The target was a terminase from Brevibacillus, possibly a single domain of the protein. Its binding site consisted of β-strands bearing exposed hydrophobic side chains, bordered by charged residues and loops.

Target sequence: MIERGGWAGEYNVTVRKSDGTETKLHIKNMITDAGLNFLRDGLSGKHSDLKIKYLALGDSDDPVQRNQTKLANERFRIAFAAQEDGGTGVLRSVCAIPDDEALFHIRELGIFAGQEADQNQNTGIMVSRILFDFDKSRESVPFTLRFERIDTIGRL

Starting minibinder, 66 residues: DEKEKIVLLRYYDKDGYPIYKLIKAYSEEDYVELAVQEIMSRLGLSREEAYKNFLESRKEFEKELN

This is the structural model for those sequences.
């Protein structure tokens, strides 16, 4: 039996209105070329810190390409508040964006990892980017966004 | 008691990458119209082409729920 591995990224998103109603959504994502190379370099010892650290949001709708290394126009990032073992090969990372933050028309979402990732925009290795269009601007009603990022290293 | 619902639209660009948009809609008919308009605008498709894209994307989404 020849076994192959893969890395998949997913999100469970909870959108909460000010009246307490919630909508739960599921989003699938691919891993960037930089993310794949980052994992490879961790295995070879070139990187000692592989932690997935930040979820970032931007307002560009530039099309997705697997070789992208940053958001086209990052405007917000938040550190994951908790990371939990989700079972064999599964990591769950959670963060919540309050109704008074990220007050712009969100059009892109990225996940940033590694030693160089910090609170400054475009830092770290971008392991995922998707087009995620949601108007959270001041002209909209207030929303809280909760993200659960799920990374699965699994058998293909 | 009409309530605005947030519905997740998923469709695909010309290279096969998914695009996600949260649409605020009051009915299924309202949602479908907003979704088709989004696809027309983003992909530069005719209404007929965008509607086909919408239907195909929704069928794929339903398969994933199984």
């Amino acid at each position: 039996m020849i076994e192959r591995g893969g890395w998949a990224g997913e999100y469970n998103v909870t959108v909460r209105k000010s009246d307490g109603t919630e909508t739960k959504l599921h989003i699938k994502n691919m891993i960037t070329d930089a993310g794949l190379n980052f994992l490879r370099d961790g295995l070879s010892g070139k990187h000692s810190d592989l932690k997935i650290k930040y979820l970032a949001l931007g307002d560009s709708d530039d099309p997705v390409q697997r070789n992208q290394t940053k958001l086209a126009n990052e405007r917000f990032r938040i550190a994951f508040a908790a990371q939990e073992d989700g079972g064999t090969g599964v990591l769950r990372s959670v963060c919540a964006i309050p109704d008074d933050e990220a007050l712009f028309h969100i059009r892109e979402l990225g996940i940033f990892a590694g030693q160089e990732a910090d609170q400054n925009q475009n830092t770290g290795i971008m392991v995922s980017r998707i087009l995620f269009d949601f108007d959270k601007s001041r002209e909209s009603v207030p929303f809280t966004l909760r993200f659960e990022r799920i990374d699965t290293i699994g058998r293909l | 008691d009409e309530k605005e619902k947030i519905v997740l639209l998923r469709y695909y660009d010309k290279d096969g990458y998914p695009i996600y948009k949260l649409i605020k809609a009051y009915s299924e008919e309202d949602y479908v119209e907003l979704a088709v308009q989004e696809i027309m605008s983003r992909l530069g498709l005719s209404r007929e082409e965008a509607y086909k894209n919408f239907l195909e994307s929704r069928k794929e989404f339903e398969k994933e729920l199984n």

All structures and binding outcomes described here were computed, and none was measured experimentally.

In the starting model, the binder's second strand paired with a target strand, with backbone hydrogen bonds joining binder Tyr20 and Leu22 to the target segment from Leu131 to Asp133. The binder's first strand lay against target Val15, Thr23, Leu25 and Phe143. A script chose the mutations, always applying them to the best binder so far, called the running best.

## Design 1: Glu4Asp, Lys21Tyr, Leu22Val

When Glu4Asp, Lys21Tyr and Leu22Val were made together, predicted binding was far poorer. Binder Glu4 and Lys21 had formed salt bridges with target Lys17 and Asp133, respectively, while binder Leu22 had nestled among target Leu25, Phe132 and Phe134. The variant could not be placed reliably on the target. Lost charge and shorter reach were both plausible causes, but they could not be separated.

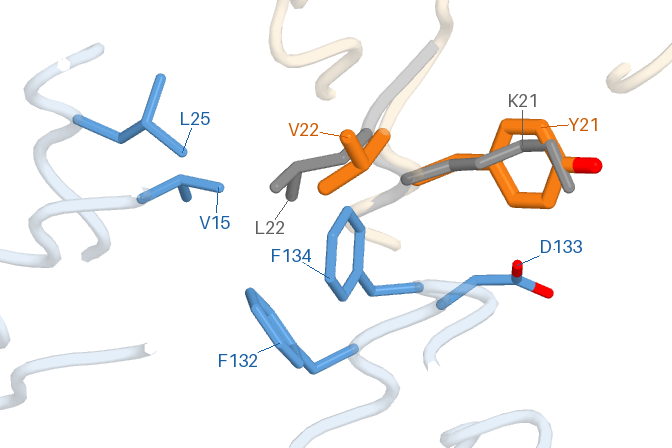
Leu22Val and Lys21Tyr are overlaid on the earlier pose near target Leu25, Phe132, Asp133 and Phe134, with old side chains gray, new ones orange and target residues blue. The close-ups each come from a single predicted structure, whose polar contacts are dashed; the text goes by what most predictions agree on, which may be fewer bonds.

## Design 2: Lys3Glu, Lys21Leu, Arg42Lys

Modeled binding by the Lys3Glu, Lys21Leu and Arg42Lys variant trailed far behind the running best, and no dependable complex emerged. Binder Lys3 had lacked a steady partner, but Lys21 and the first helix's Arg42 had both formed salt bridges with target Asp133. Removing a positive charge there may have been costly, especially with the binder's acidic Glu38 nearby.

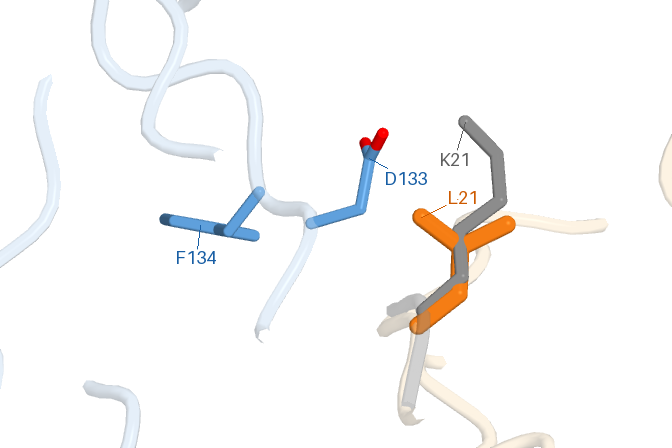
Lys21Leu is overlaid on the earlier pose beside target Asp133 and Phe134.

## Design 3: Asp13Gly, Tyr20Leu, Glu64Val

Introducing Asp13Gly, Tyr20Leu and Glu64Val sharply lowered predicted binding and left the binder's placement uncertain. Binder Asp13 and Glu64 had only grazed the target, whereas Tyr20 had rested against target Ile27 and Phe132 and hydrogen-bonded to the backbone of target Lys28. Losing its ring and hydroxyl was a likely cause, though the other mutations could have contributed.

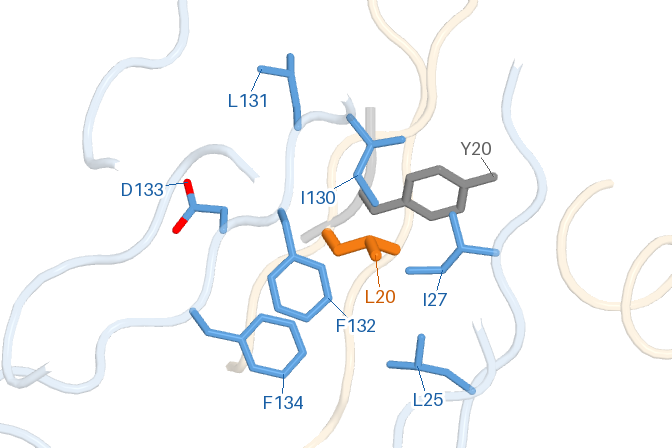
Tyr20Leu is shown with target Leu25, Ile27 and the strand from Ile130 to Phe134.

## Design 4: Ile19Leu

With Ile19Leu in place, the target was predicted to be engaged far worse than by the running best. Ile19, on the binder's second strand, had leaned on target Leu131, and the variant found no trustworthy binding position. The two side chains are equal in size, so shape may have mattered: isoleucine branches at the β-carbon, a feature that favors strands.

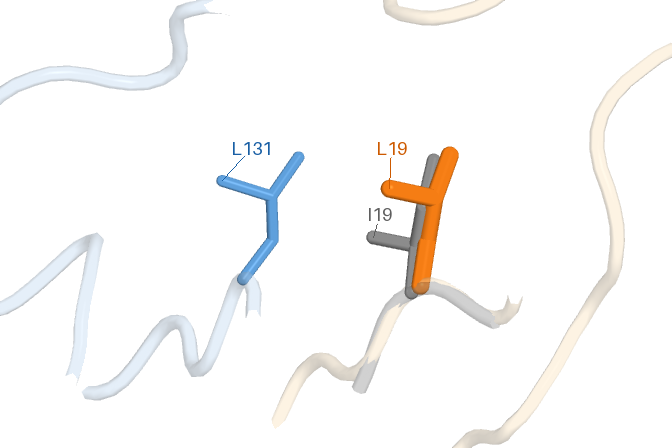
Ile19Leu is overlaid on the earlier pose next to target Leu131.

## Design 5: Ser57Asn

The binder was altered by Ser57Asn, and its predicted grip tightened greatly. Neither residue at this position in the second helix made steady contact with the target. Elsewhere, binder Lys3 gained a salt bridge to target Asp19, and binder Lys24 settled against target Phe134. Binder Arg42 exchanged its salt bridge with target Asp133 for a hydrogen bond to the backbone of target Asp61. The effect appeared indirect, and the contacts did not reveal how it arose. This design became the running best.

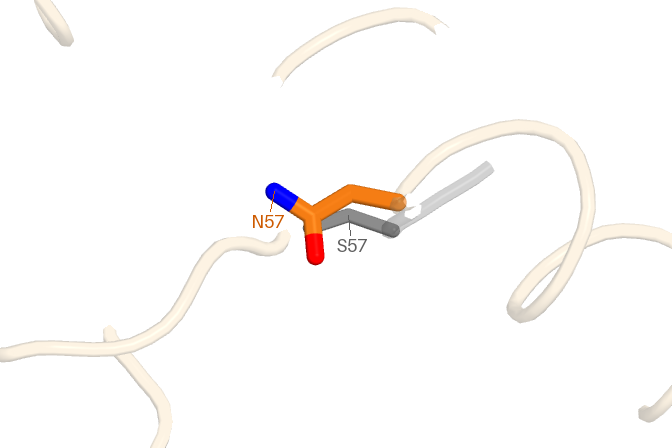
Ser57Asn is shown with no target residue near enough to be drawn.

## Design 6: Ile6Val, Leu8Pro, Glu28Asp

Versus the running best, the Ile6Val, Leu8Pro and Glu28Asp variant was predicted to bind far better. On the binder's first strand, Val6 gave up contact with target Val15, stayed against target Thr23 and Phe143, and added a backbone hydrogen bond to that threonine. Binder position 8 switched from target Leu25 to Thr23, while binder Tyr20 and Phe61 took up contact with the leucine. Binder position 28, in the first helix, had no steady partner before or after.

Smaller side chains may have let the strand sit closer, although this design alone could not assign credit. All three mutations were carried forward with Ser57Asn.

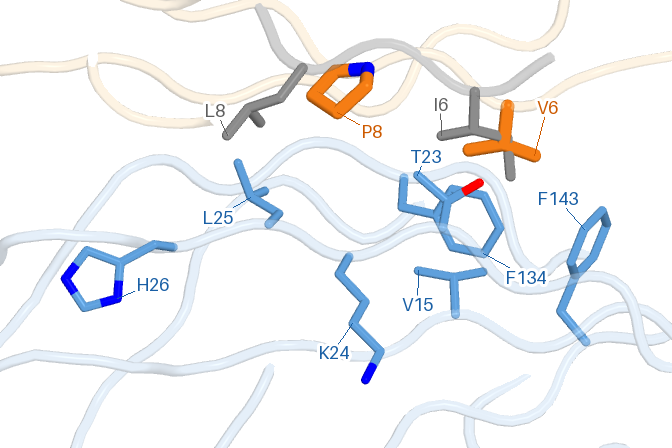
Ile6Val and Leu8Pro are shown with target Val15, Thr23, Leu25 and Phe143.

## Design 7: Glu4Ala

When Glu4Ala was made, expected binding was comparable. In the running best, this binder loop residue held target Lys17 through a backbone hydrogen bond, which alanine preserved, and binder Glu2 now added a similar bond. The acidic side chain therefore seemed dispensable, but the mutation was not carried forward.

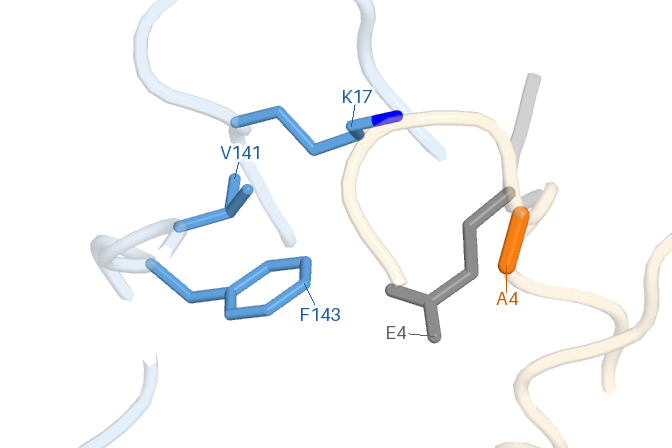
Glu4Ala is shown near target Lys17, Val141 and Phe143.

## Design 8: Lys24Asp

Computed binding by the Lys24Asp variant fell far short of the running best, with no reliable arrangement on the target. Lys24, on the binder's second strand, had lain against target Phe134 and Phe143 and hydrogen-bonded to target Ser140 and the Asp135 backbone. Lysine offers a long hydrocarbon stem with a polar tip, and the short, negative aspartate probably replaced neither.

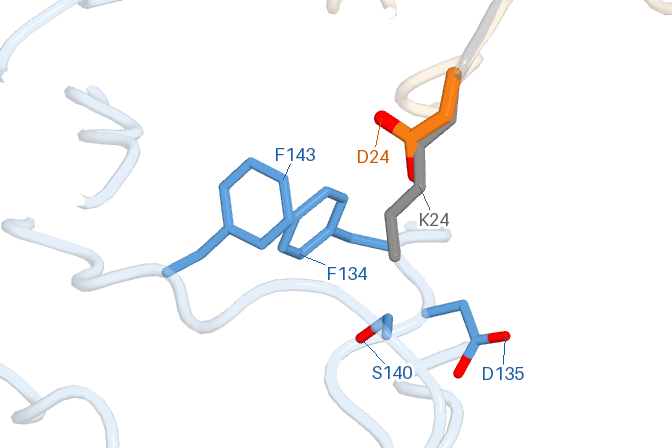
Lys24Asp is overlaid on the earlier pose among target Phe134, Asp135, Ser140 and Phe143.

## Design 9: Pro18Tyr

Introducing Pro18Tyr greatly lowered predicted binding, and the model could not settle on a complex. Pro18, on the binder's second strand, had only brushed target Lys28 and Ile130, so its contacts explained little. Tyrosine may have been too bulky, or proline's rigidity may have helped shape the strand.

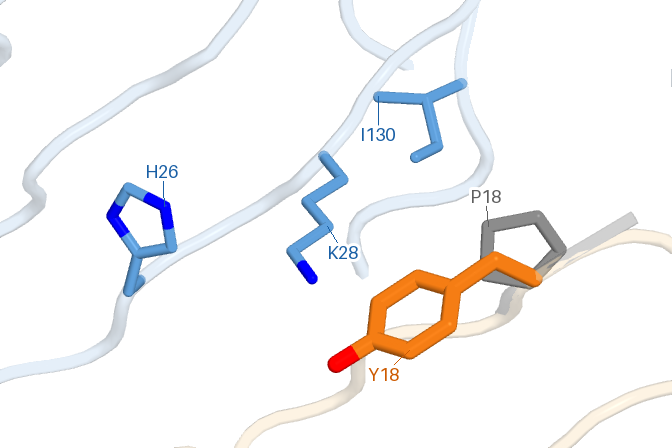
Pro18Tyr is overlaid on the earlier pose near target His26, Lys28 and Ile130.

## Design 10: Pro8Val

With Pro8Val in place, the target was engaged about as well in the model as by the running best. Binder position 8 shifted from target Thr23 to Leu25, binder Phe61 lost contact with that leucine, and binder Val6 reached target Phe134. These exchanges apparently balanced out, and proline was retained.

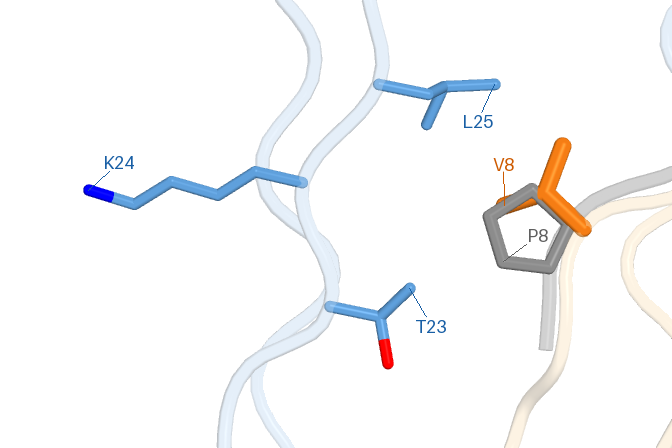
Pro8Val is shown beside target Thr23, Lys24 and Leu25.

## Design 11: Glu2Asp, Val6His, Arg42Lys

The binder was altered by Glu2Asp, Val6His and Arg42Lys, and its predicted grip loosened greatly. Binder His6 kept the backbone bond to target Thr23, but lay against target Lys17 instead of Thr23 and Phe143. Binder Lys42 kept only the salt bridge with target Asp61, and binder position 2 lost its faint contact with target Lys17.

Binder Leu22 also parted from target Phe132, and binder Lys24 from target Phe134 and Phe143. The larger, more polar histidine may have disturbed this aromatic patch, though it was not tested alone.

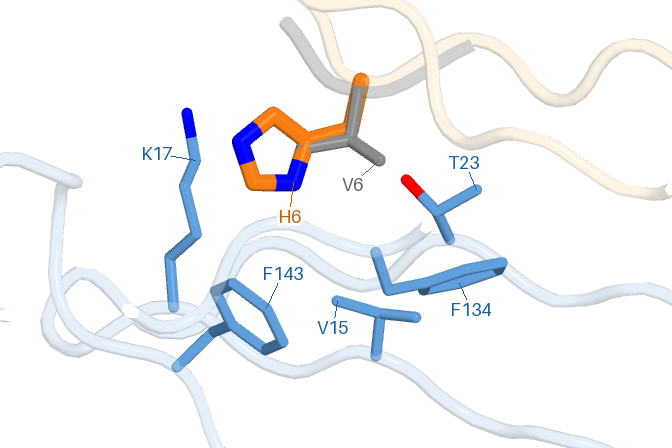
Val6His is shown among target Val15, Lys17, Thr23, Phe134 and Phe143.

## Design 12: Tyr17Gly

Versus the running best, Tyr17Gly was predicted to bind about equally well. Tyr17, on the binder's second strand, had covered target Met30 and Val64, whereas glycine made no steady contact. Packing also lapsed between binder Tyr20 and target Ile130, and between binder Arg42 and target Asp61. Even a large side chain at an interface can apparently contribute little. The running best was unchanged.

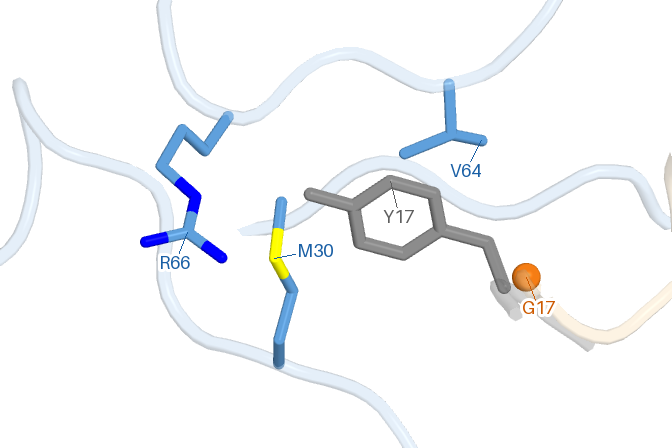
Tyr17Gly is shown near target Met30, Val64 and Arg66.

## Design 13: Glu4Asp, Val6Ser, Lys24Leu

When Glu4Asp, Val6Ser and Lys24Leu were combined, predicted binding was far poorer. Binder Asp4 lost the backbone bond to target Lys17, and binder Ser6 kept its bond to target Thr23 without valine's packing. Binder Leu24 merely skimmed target Ser140 and Val141, losing lysine's hydrogen bonds and aromatic neighbors. Binder Tyr20 and Leu22 also drew away from target Leu25, suggesting a broad loss of hydrophobic contact that could not be traced to one mutation.

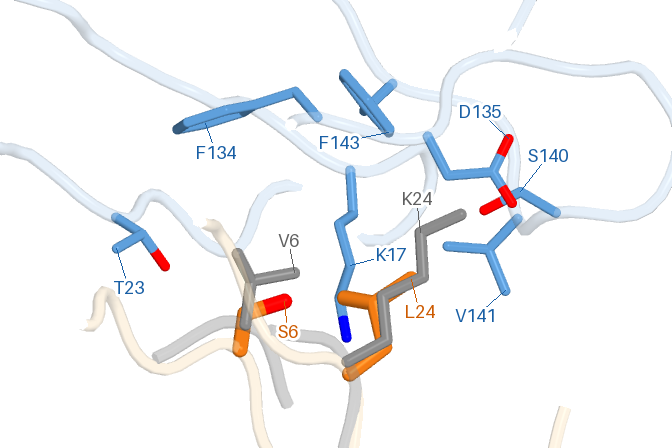
Lys24Leu and Val6Ser are shown with target Thr23, Phe134, Ser140, Val141 and Phe143.

## Design 14: Leu22Val

Predicted binding by the Leu22Val variant trailed that of the running best. Binder Val22 kept the backbone pairing with target Asp133 and the contacts with target Leu25, Phe132 and Phe134, even adding target Val15. Binder Phe61 left target Leu25, but that had been tolerated in design 10. The contacts thus gave no clear explanation, though the shorter valine may have filled the space less snugly.

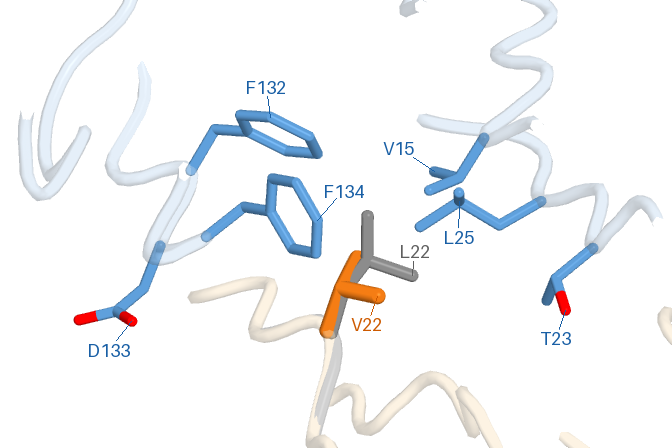
Leu22Val is shown among target Val15, Leu25, Phe132, Asp133 and Phe134.

## Design 15: Tyr17Trp, Tyr20Gln, Lys24Leu

Introducing Tyr17Trp, Tyr20Gln and Lys24Leu steeply lowered computed binding. Binder Trp17 kept tyrosine's partners. Binder Gln20 preserved the strand pairing and contact with target Ile27, but lost target Leu25, Ile130 and the bond to the Lys28 backbone. Binder Leu24 retained only target Phe143. The losses at binder positions 20 and 24 probably outweighed a new salt bridge between binder Glu4 and target Arg138.

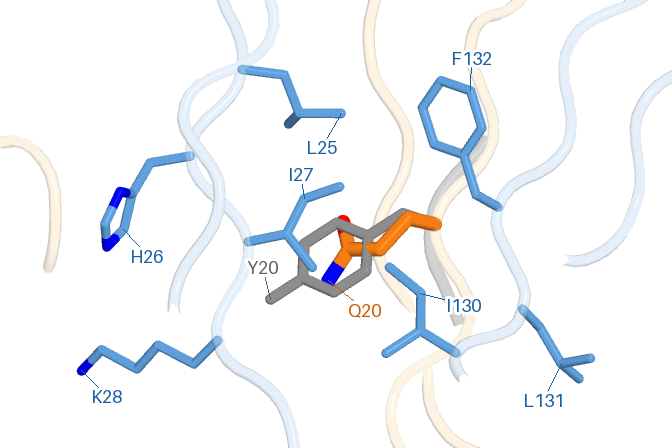
Tyr20Gln is shown with target Leu25, Ile27, Lys28, Ile130 and Leu131.

## Design 16: Pro8Leu

With Pro8Leu in place, modeled engagement of the target was far worse. The restored leucine contacted target Leu25 instead of Thr23. Binder Val6 lost both its hydrogen bond and its packing with target Thr23, and binder Tyr20 lost target Leu25. Valine at position 8 had reached the same target leucine harmlessly, so the longer side chain may have pushed the first strand away. This reversal suggested that Leu8Pro had contributed to the gain in design 6.

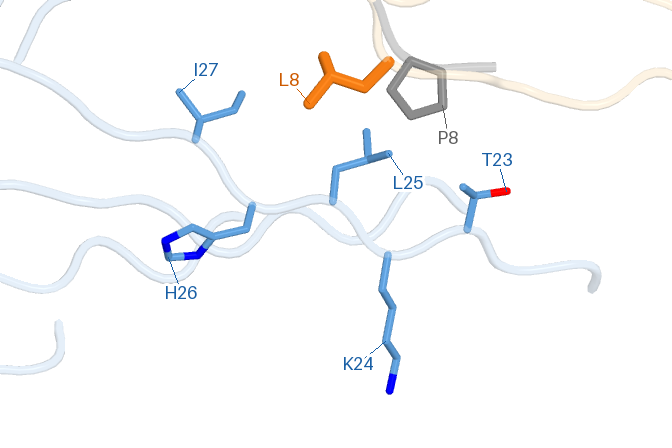
Pro8Leu is shown along the target strand from Thr23 to Ile27.

## Design 17: Tyr20Leu, Leu22Ala, Glu64His

The binder was altered by Tyr20Leu, Leu22Ala and Glu64His. Its predicted grip weakened greatly, and no credible complex was found. Binder Glu64 had only glanced off target Lys28, but binder Tyr20 and Leu22 together had covered target Leu25, Ile27, Ile130, Phe132 and Phe134. Shrinking both probably removed much of the interface's hydrophobic center.

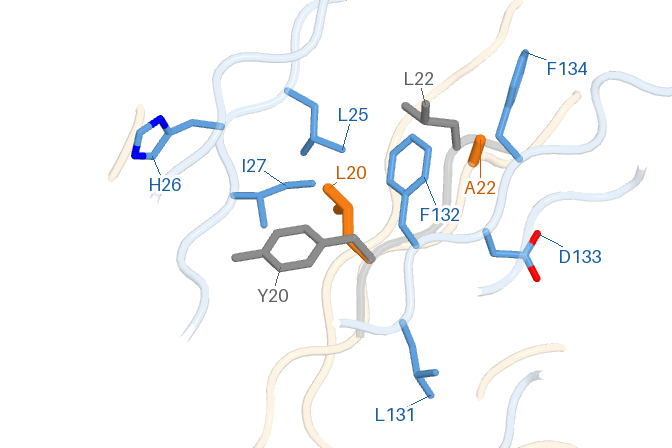
Tyr20Leu and Leu22Ala are overlaid on the earlier pose near target Leu25, Ile27, Phe132 and Phe134.

## The best design and what the predictions favored

Design 6 was the best overall. It carried Ile6Val, Leu8Pro, Glu28Asp and Ser57Asn, had a confidently modeled interface, and was predicted to bind far better than the starting binder.

Final sequence: DEKEKVVPLRYYDKDGYPIYKLIKAYSDEDYVELAVQEIMSRLGLSREEAYKNFLENRKEFEKELN

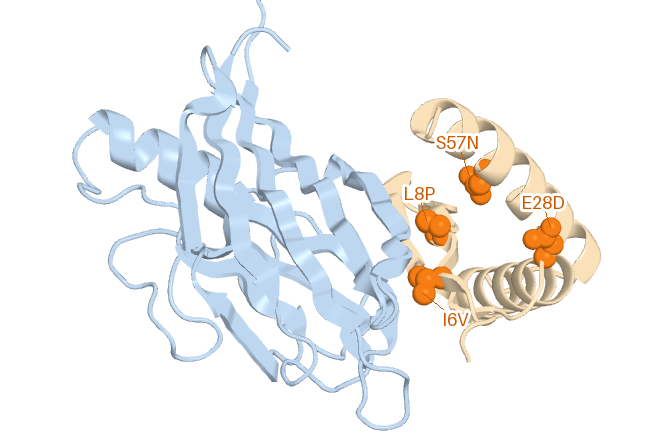
The final complex is shown with the target pale blue, the binder pale orange and the side chains that differ from the start as orange spheres.

The predictions favored a binder whose second strand paired with target Leu131 and Asp133 and covered the adjoining hydrophobic surface. Single mutations supported keeping the binder's rigid Pro18, β-branched Ile19, full-length Leu22 and long, polar-tipped Lys24. Aromatic Tyr20, and positive Lys21 and Arg42 facing target Asp133 and Asp61, also appeared useful, although that evidence came only from combined mutations.

On the binder's first strand, the models preferred compact, nonpolar residues near target Thr23: valine at position 6, and proline or valine at position 8. They also favored binder Asn57 for reasons the contacts left unclear, while the side chains of binder Glu4 and Tyr17 were dispensable. The binder changes to avoid were leucine at position 8 or 19, tyrosine at 18, a shorter side chain at 22 and aspartate at 24. With less certainty, the predictions also argued against polar residues at 6, leucine at 24, and losing the ring at 20 or the charge at 21.